The target was the UPF0102 protein TOL_0841 from Gammaproteobacteria.

Target sequence: MWIPRNKAKSSASKGKTGDSSHRAAGERRELDAEEWLIQRGFVPITRNYRTRGGEIDLIMRDADTLVFVEVRYRKTTEHGTGAETITYHKQQRLRRAALHYLQKHFGSREPPCRFDVMSGTGDPVIFEWISNAF

Starting minibinder: MSPEERRIYQLVIEGDKLQVLFFVLLEDALEIESEELLRRVKEIYAGAKAVLADLKKYAGFKLARHLIAWVEALIREVEELIREVRERMRREA

Predicted starting complex, target first:
């Protein structure tokens, strides 16, 4: 099937024996964001939740609330896009992945949930946490 | 936001929910009894047709026309699954 999202099939076959050092370094930023949130009392649930309709970097719990987290990183604070703003298209993909997670794990129940953004800058990384970003 | 734009946005959200339900159903299709699977996919079909009908009332808006095309594509996928489930049921009879 040639659906544009199906390119993940070729990526999976390449990753059979291990990750490249570049991808491992890139994924380190998500682990750093997760640890940052853990230190602030969040409970980790899963990383890199991927669906046909979208993806979520981190799923965590803040007390009784499910928190769907997008992690973003820039080497500098220079920007033309604003670190706090998520495009409408990206918001839609996050929403679809969150709905998928809720359907699989909660069925018809509707637990409290929200979307947060972790904006990272520099090396060593400094995070800006934007709660309830959308 | 105008009342029309608010309604179109609500229909976007409903469409997203239906697509997710459909994808979850596809993932689980072999584990679900055929009669129950048919019932669930028909519910998604009815919901998608209702969203489409409402979107068409706003066809003067560019956003709505874009979403109409997207919902029509979803409906075609749902119709394909309905055909496949009915074929599966005939083989089971």
């Amino acid at each position: 099937m040639w659906i544009p999202r199906n390119k993940a099939k070729s990526s999976a076959s390449k990753g059979k024996t291990g990750d490249s050092s570049h991808r491992a370094a890139g994924e380190r930023r998500e682990l750093d964001a997760e640890e940052w949130l853990i230190q602030r009392g969040f409970v980790p649930i899963t990383r890199n939740y991927r669906t046909r309709g979208g993806e979520i970097d981190l799923i965590m719990r803040d007390a009784d609330t499910l928190v769907f987290v997008e992690v973003r990183y820039r080497k500098t604070t220079e920007h033309g896009t604003g670190a706090e703003t998520i495009t409408y298209h990206k918001q839609q993909r996050l929403r679809r992945a969150a709905l998928h997670y809720l359907q699989k794990h909660f069925g018809s129940r509707e637990p409290p949930c929200r979307f947060d953004v972790m904006s990272g800058t520099g090396d060593p990384v400094i995070f800006e946490w934007i709660s309830n970003a959308f | 936001m105008s009342p029309e734009e608010r309604r179109i946005y609500q229909l976007v959200i409903e469409g997203d929910k239906l697509q997710v339900l459909f994808f979850v159903l596809l993932e689980d299709a072999l584990e679900i009894e055929s009669e129950e699977l048919l019932r669930r996919v028909k519910e998604i079909y009815a919901g998608a047709k209702a969203v489409l009908a409402d979107l068409k009332k706003y066809a003067g808006f560019k956003l709505a026309r874009h979403l109409i095309a997207w919902v029509e594509a979803l409906i075609r996928e749902v119709e394909e699954l309905i055909r496949e489930v009915r074929e599966r049921m005939r083989r089971e009879a």

Nothing was measured in the lab: every structure and outcome here is a computed prediction.

The first variant, F23E in the binder's first helix, left predicted affinity about the same, and the starting design remained the running best. Phe23 had rested against target Arg52. Glutamate offered a complementary charge, but only grazed that arginine and formed no salt bridge.

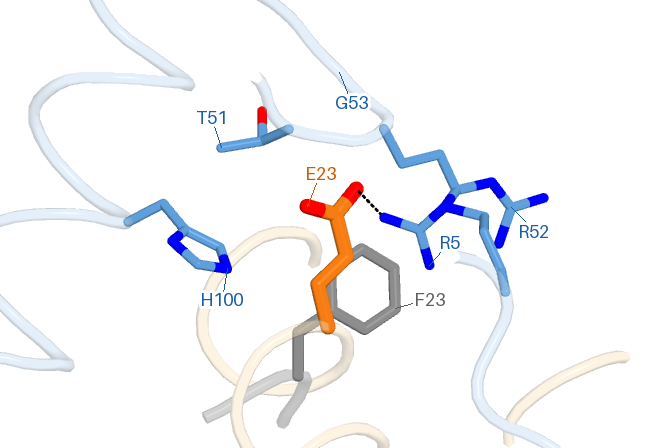
F23E beside target Arg5, Thr51, Arg52, Gly53 and His100, with the old side chain gray, the new one orange and target residues blue. Throughout, dashed lines are the polar contacts of just the one model drawn; the text counts only contacts that most of the models share.

L26D, a turn further along, also made little predicted difference and was set aside. Leu26 had skimmed target Arg52, whereas aspartate paired with target Arg5 in a shifted pose. Salt bridges from binder Asp16 to target Arg95 and from binder Glu27 to target Lys104 were lost, perhaps cancelling the gain.

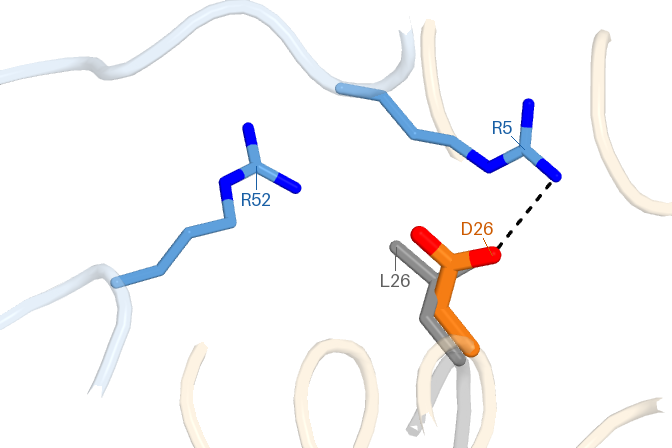
L26D with target Arg5 and Arg52.

With E27K in the first helix, predicted affinity decreased sharply. Glu27 had hydrogen-bonded to target His100 and formed a salt bridge with target Lys104. The variant could not be placed reliably, probably because reversing the charge set one lysine against another.

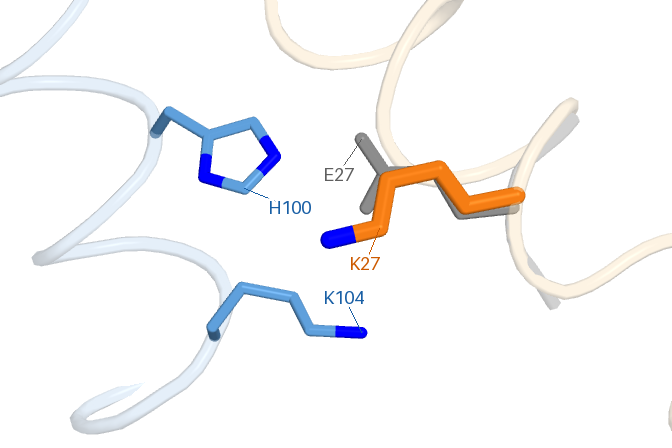
E27K with target His100 and Lys104.

L81A, in the third helix, was predicted to bind better and became the running best. Leu81 had made no consistent contact, and alanine only brushed target Trp2. The smaller side chain may have left room for the tryptophan, though so light a touch hardly explains the gain.

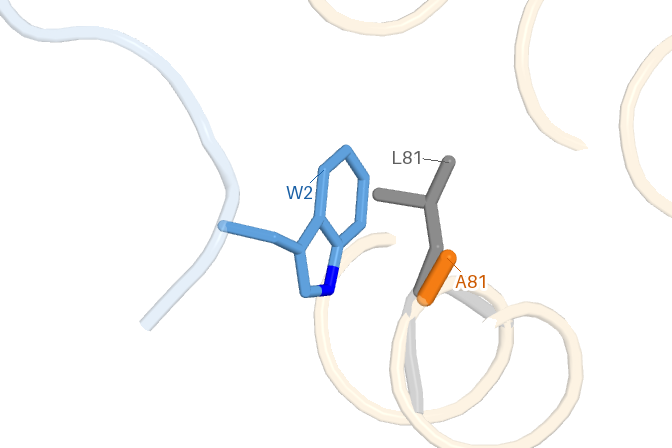
L81A beside target Trp2.

Predicted affinity held steady with L30P, late in the first helix, and the swap was not kept. In the running best, Leu30 lay against target Pro4. Proline gave up that contact, which suggests that it contributed little.

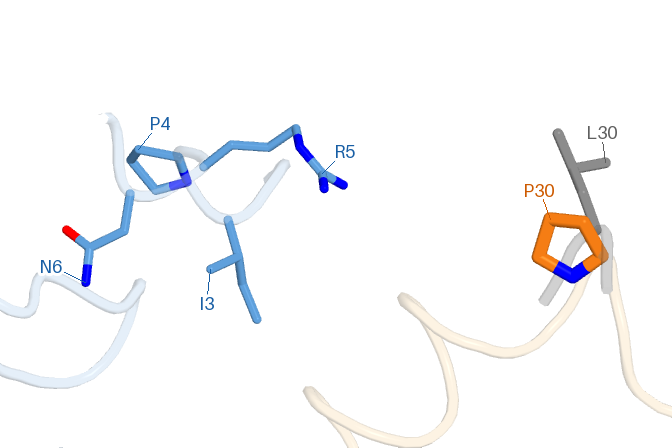
L30P with target Ile3, Pro4, Arg5 and Asn6.

The first-helix swap F23D increased predicted affinity and joined L81A in the running best. Where the aromatic ring had leaned on target Arg52, aspartate formed a salt bridge. Glutamate had not done so, hinting that the shorter side chain positioned its charge better, although glutamate was tested without L81A.

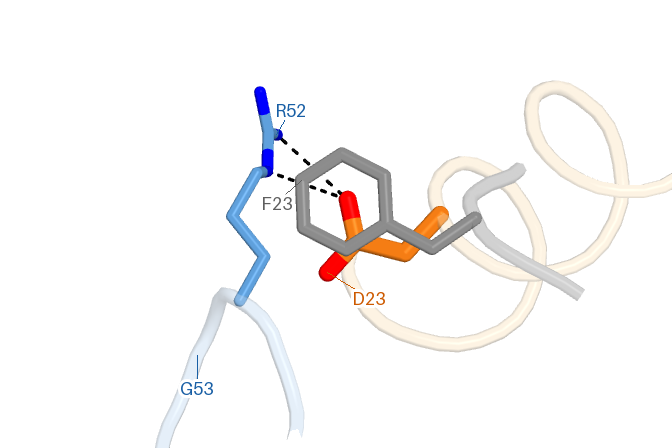
F23D with target Arg52 and Gly53.

H66E, in the third helix, was predicted to bind about as well as the running best and was not adopted. Neither histidine nor glutamate engaged the target consistently. An added negative charge apparently achieved little without a partner.

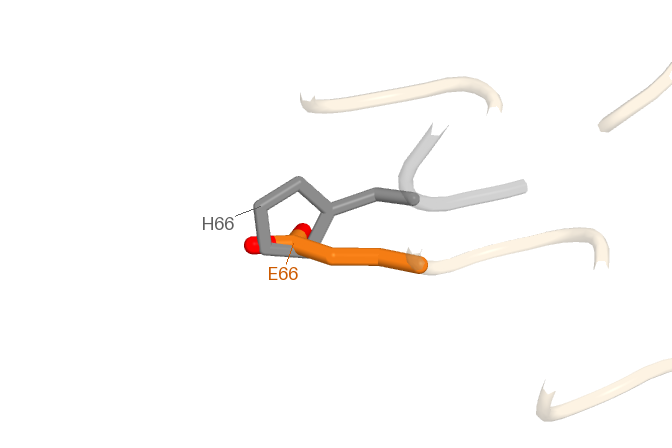
H66E, with no target residue near enough to be drawn.

The variant carrying D28R in the first helix was predicted to bind far worse. Asp28 had formed a salt bridge with target Lys104, and with arginine no dependable binding arrangement emerged. As at binder position 27, repulsion from that lysine was a likely cause.

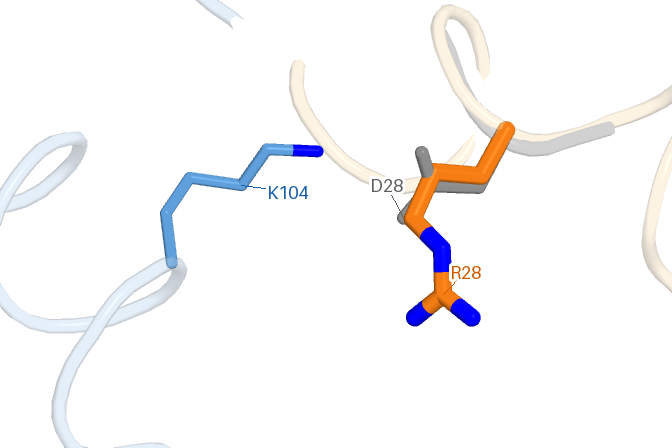
D28R beside target Lys104.

D16N, midway along the first helix, decreased predicted affinity. Asp16 had hydrogen-bonded to target Gln92 and formed salt bridges with target Arg95 and Arg96. Asparagine, similar in shape but neutral, made hydrogen bonds to Gln92 and Arg96 but lost both bridges, so the charge itself appeared to matter.

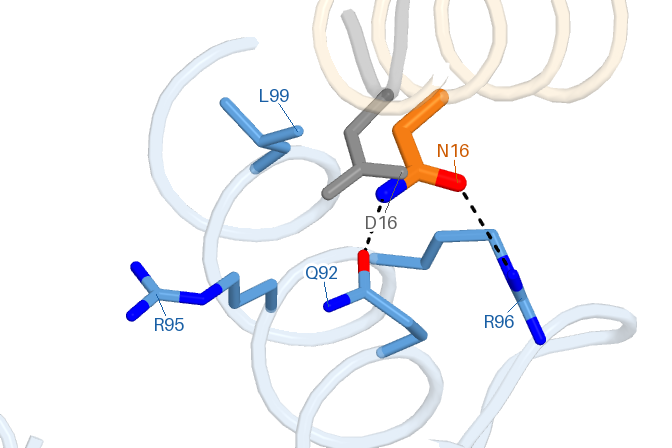
D16N among target Gln92, Arg95, Arg96 and Leu99.

A large decrease in predicted affinity followed D23G. The swap removed the carboxylate that paired with target Arg52, and the binder's placement became uncertain. Glycine left no side chain to meet the arginine, and its flexibility may also have loosened the first helix here.

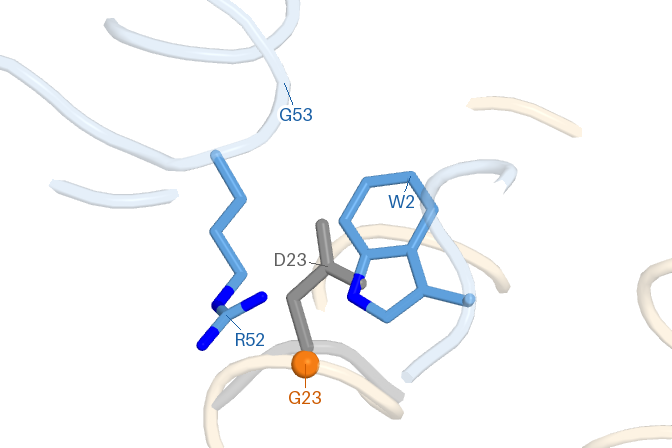
D23G with target Trp2, Arg52 and Gly53.

K17N, in the same helix, was predicted to bind much worse. Lys17 had lain against target Leu99, and the variant yielded no convincing complex. Lysine has a long hydrocarbon stem beneath its charge, and the short, polar asparagine probably could not replace that surface.

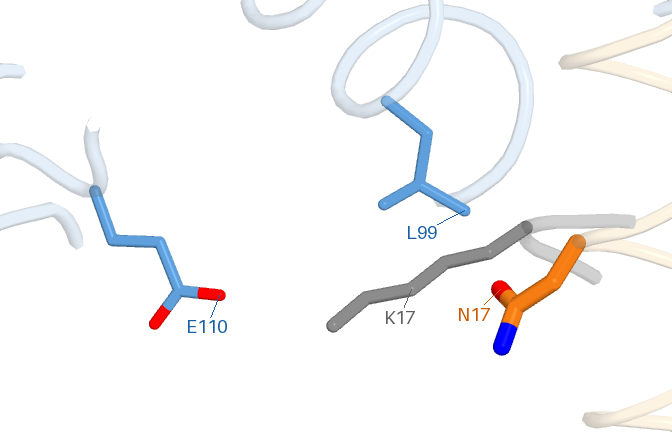
K17N with target Leu99 and Glu110.

D28E left predicted affinity essentially unchanged, so the running best kept Asp28. Glutamate preserved the salt bridge to target Lys104. Taken with the arginine variant, this suggested that charge mattered more than exact length at this first-helix position.

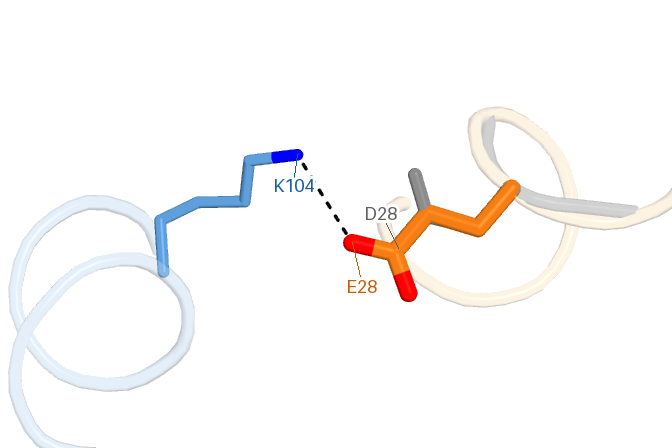
D28E beside target Lys104.

Predicted affinity decreased steeply with V20L. Val20, in the middle of the first helix's binding face, had nestled among target Arg96, Leu99 and His100. Leucine is also hydrophobic, but the variant found no reliable fit, plausibly because the longer side chain held the two helices apart.

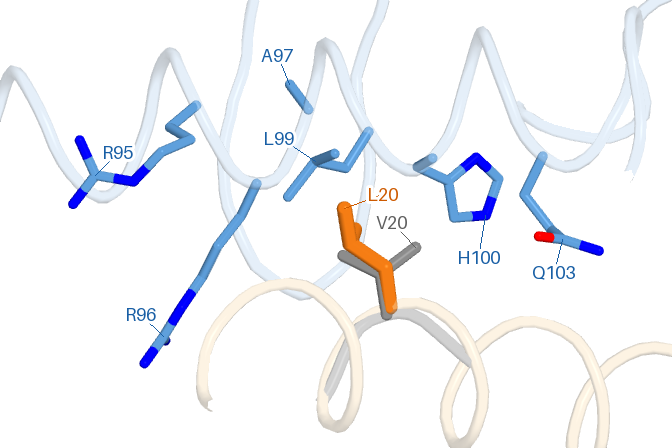
V20L among target Arg95, Arg96, Ala97, Leu99, His100 and Gln103.

D16E was predicted to bind far worse than the running best. Glutamate retained the hydrogen bond to target Gln92 and the salt bridges to target Arg95 and Arg96. Further along the first helix, however, binder Lys17 lost its packing against target Leu99, as did binder Glu27 against target His100. The extra methylene may have preserved the local pairings at the cost of the helix's overall seating.

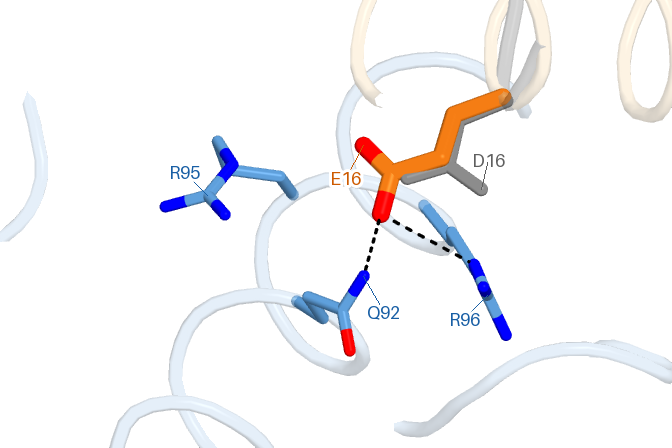
D16E with target Gln92, Arg95 and Arg96.

At the same position, D16Q greatly decreased predicted affinity. Glutamine made none of aspartate's salt bridges and only grazed target Gln92 and Leu99. The binder shifted, parting its Lys17 from target Leu99 and its Leu63 from target Tyr88. Being both neutral and longer, glutamine seemed to combine the drawbacks of asparagine and glutamate.

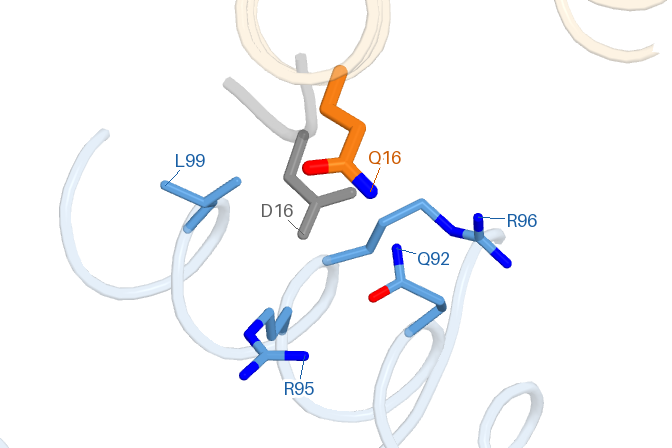
D16Q among target Gln92, Arg95, Arg96 and Leu99.

The first-helix variant V20A was predicted to bind worse. Alanine kept valine's contacts with target Leu99 and His100 but no longer reached target Arg96. Underfilling this site appeared to cost less than crowding it with leucine.

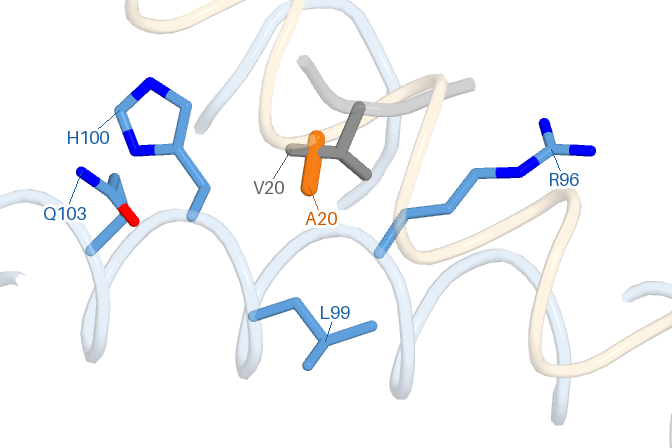
V20A with target Arg96, Leu99, His100 and Gln103.

With V20I, predicted affinity decreased by a wide margin. Isoleucine shares valine's branching and adds just one carbon, yet the fit against target Arg96, Leu99 and His100 gave way to an uncertain placement. That pointed to a strict size limit at binder position 20.

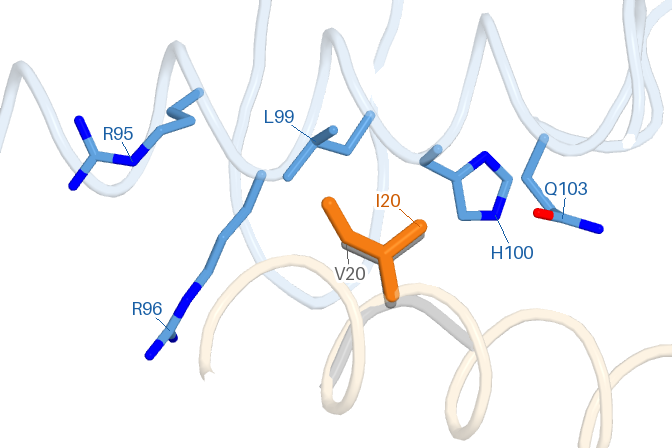
V20I among target Arg95, Arg96, Leu99, His100 and Gln103.

L26G, in the first helix, increased predicted affinity and was carried into the running best. Leu26 had lacked any lasting contact, and glycine only brushed target Trp2 and Pro4. The gains came from neighbors: binder Phe22 and Leu25 now pressed against Trp2, and Phe22 also made a backbone hydrogen bond with it. Removing the side chain, rather than exchanging it for aspartate, may have opened space for the target's N-terminal segment.

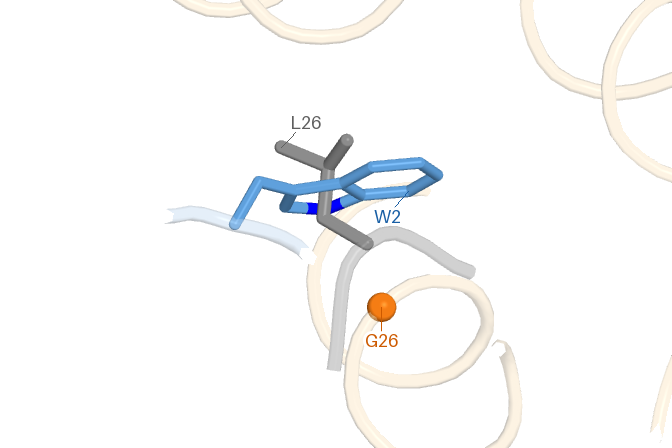
L26G beside target Trp2.

W70E, in the third helix, was predicted to bind better and became the running best. Trp70 had rested on target Arg96, whereas glutamate formed a salt bridge with it and a hydrogen bond to target Gln92. Binder Val12 also settled against target Tyr88, and binder Gln19 against Arg96. A smaller, acidic side chain seemed to suit this basic patch better than a bulky ring.

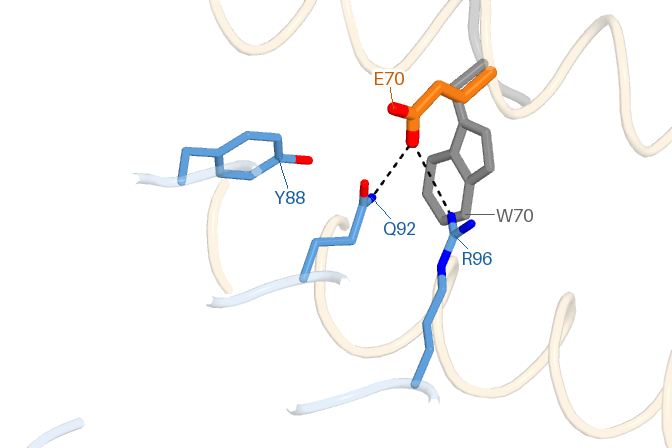
W70E with target Tyr88, Gln92 and Arg96.

The best design overall combined F23D, L26G, W70E and L81A. It was predicted to bind far better than the start, with a confidently modelled interface.

Final sequence: MSPEERRIYQLVIEGDKLQVLFDVLGEDALEIESEELLRRVKEIYAGAKAVLADLKKYAGFKLARHLIAEVEALIREVEEAIREVRERMRREA

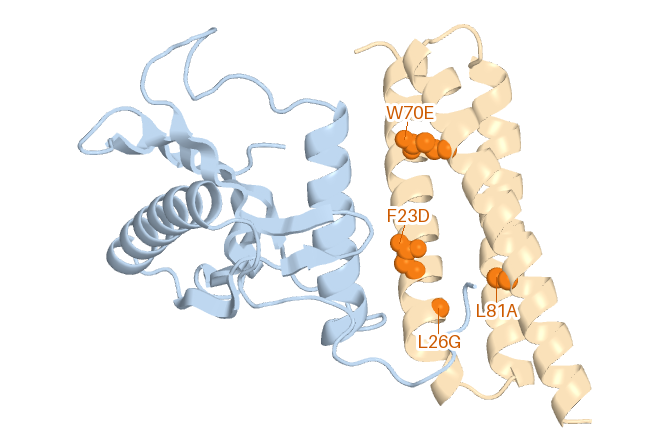
The whole final complex, with the target pale blue, the binder pale orange and the side chains that differ from the start shown as orange spheres.

The predictions favored a binder that met the target's basic residues with well-placed acids. Binder Asp16 paired with target Arg95 and Arg96, binder Glu70 with target Arg96, binder Asp23 and Glu77 with target Arg52, and binder Glu27 and Asp28 with target Lys104. Position 16 called specifically for aspartate, which was also the best residue tried at 23, while 28 accepted either acid.

Between these charges, the predictions favored a close nonpolar fit, with valine at binder position 20 and the long lysine side chain at 17 against target Leu99. Small residues were preferred at binder positions 26 and 81, probably to accommodate target Trp2. The swaps to avoid, judged by predicted affinity, were a positive charge at 27 or 28, a longer or neutral residue at 16, a larger or smaller one at 20, asparagine at 17 and glycine at 23.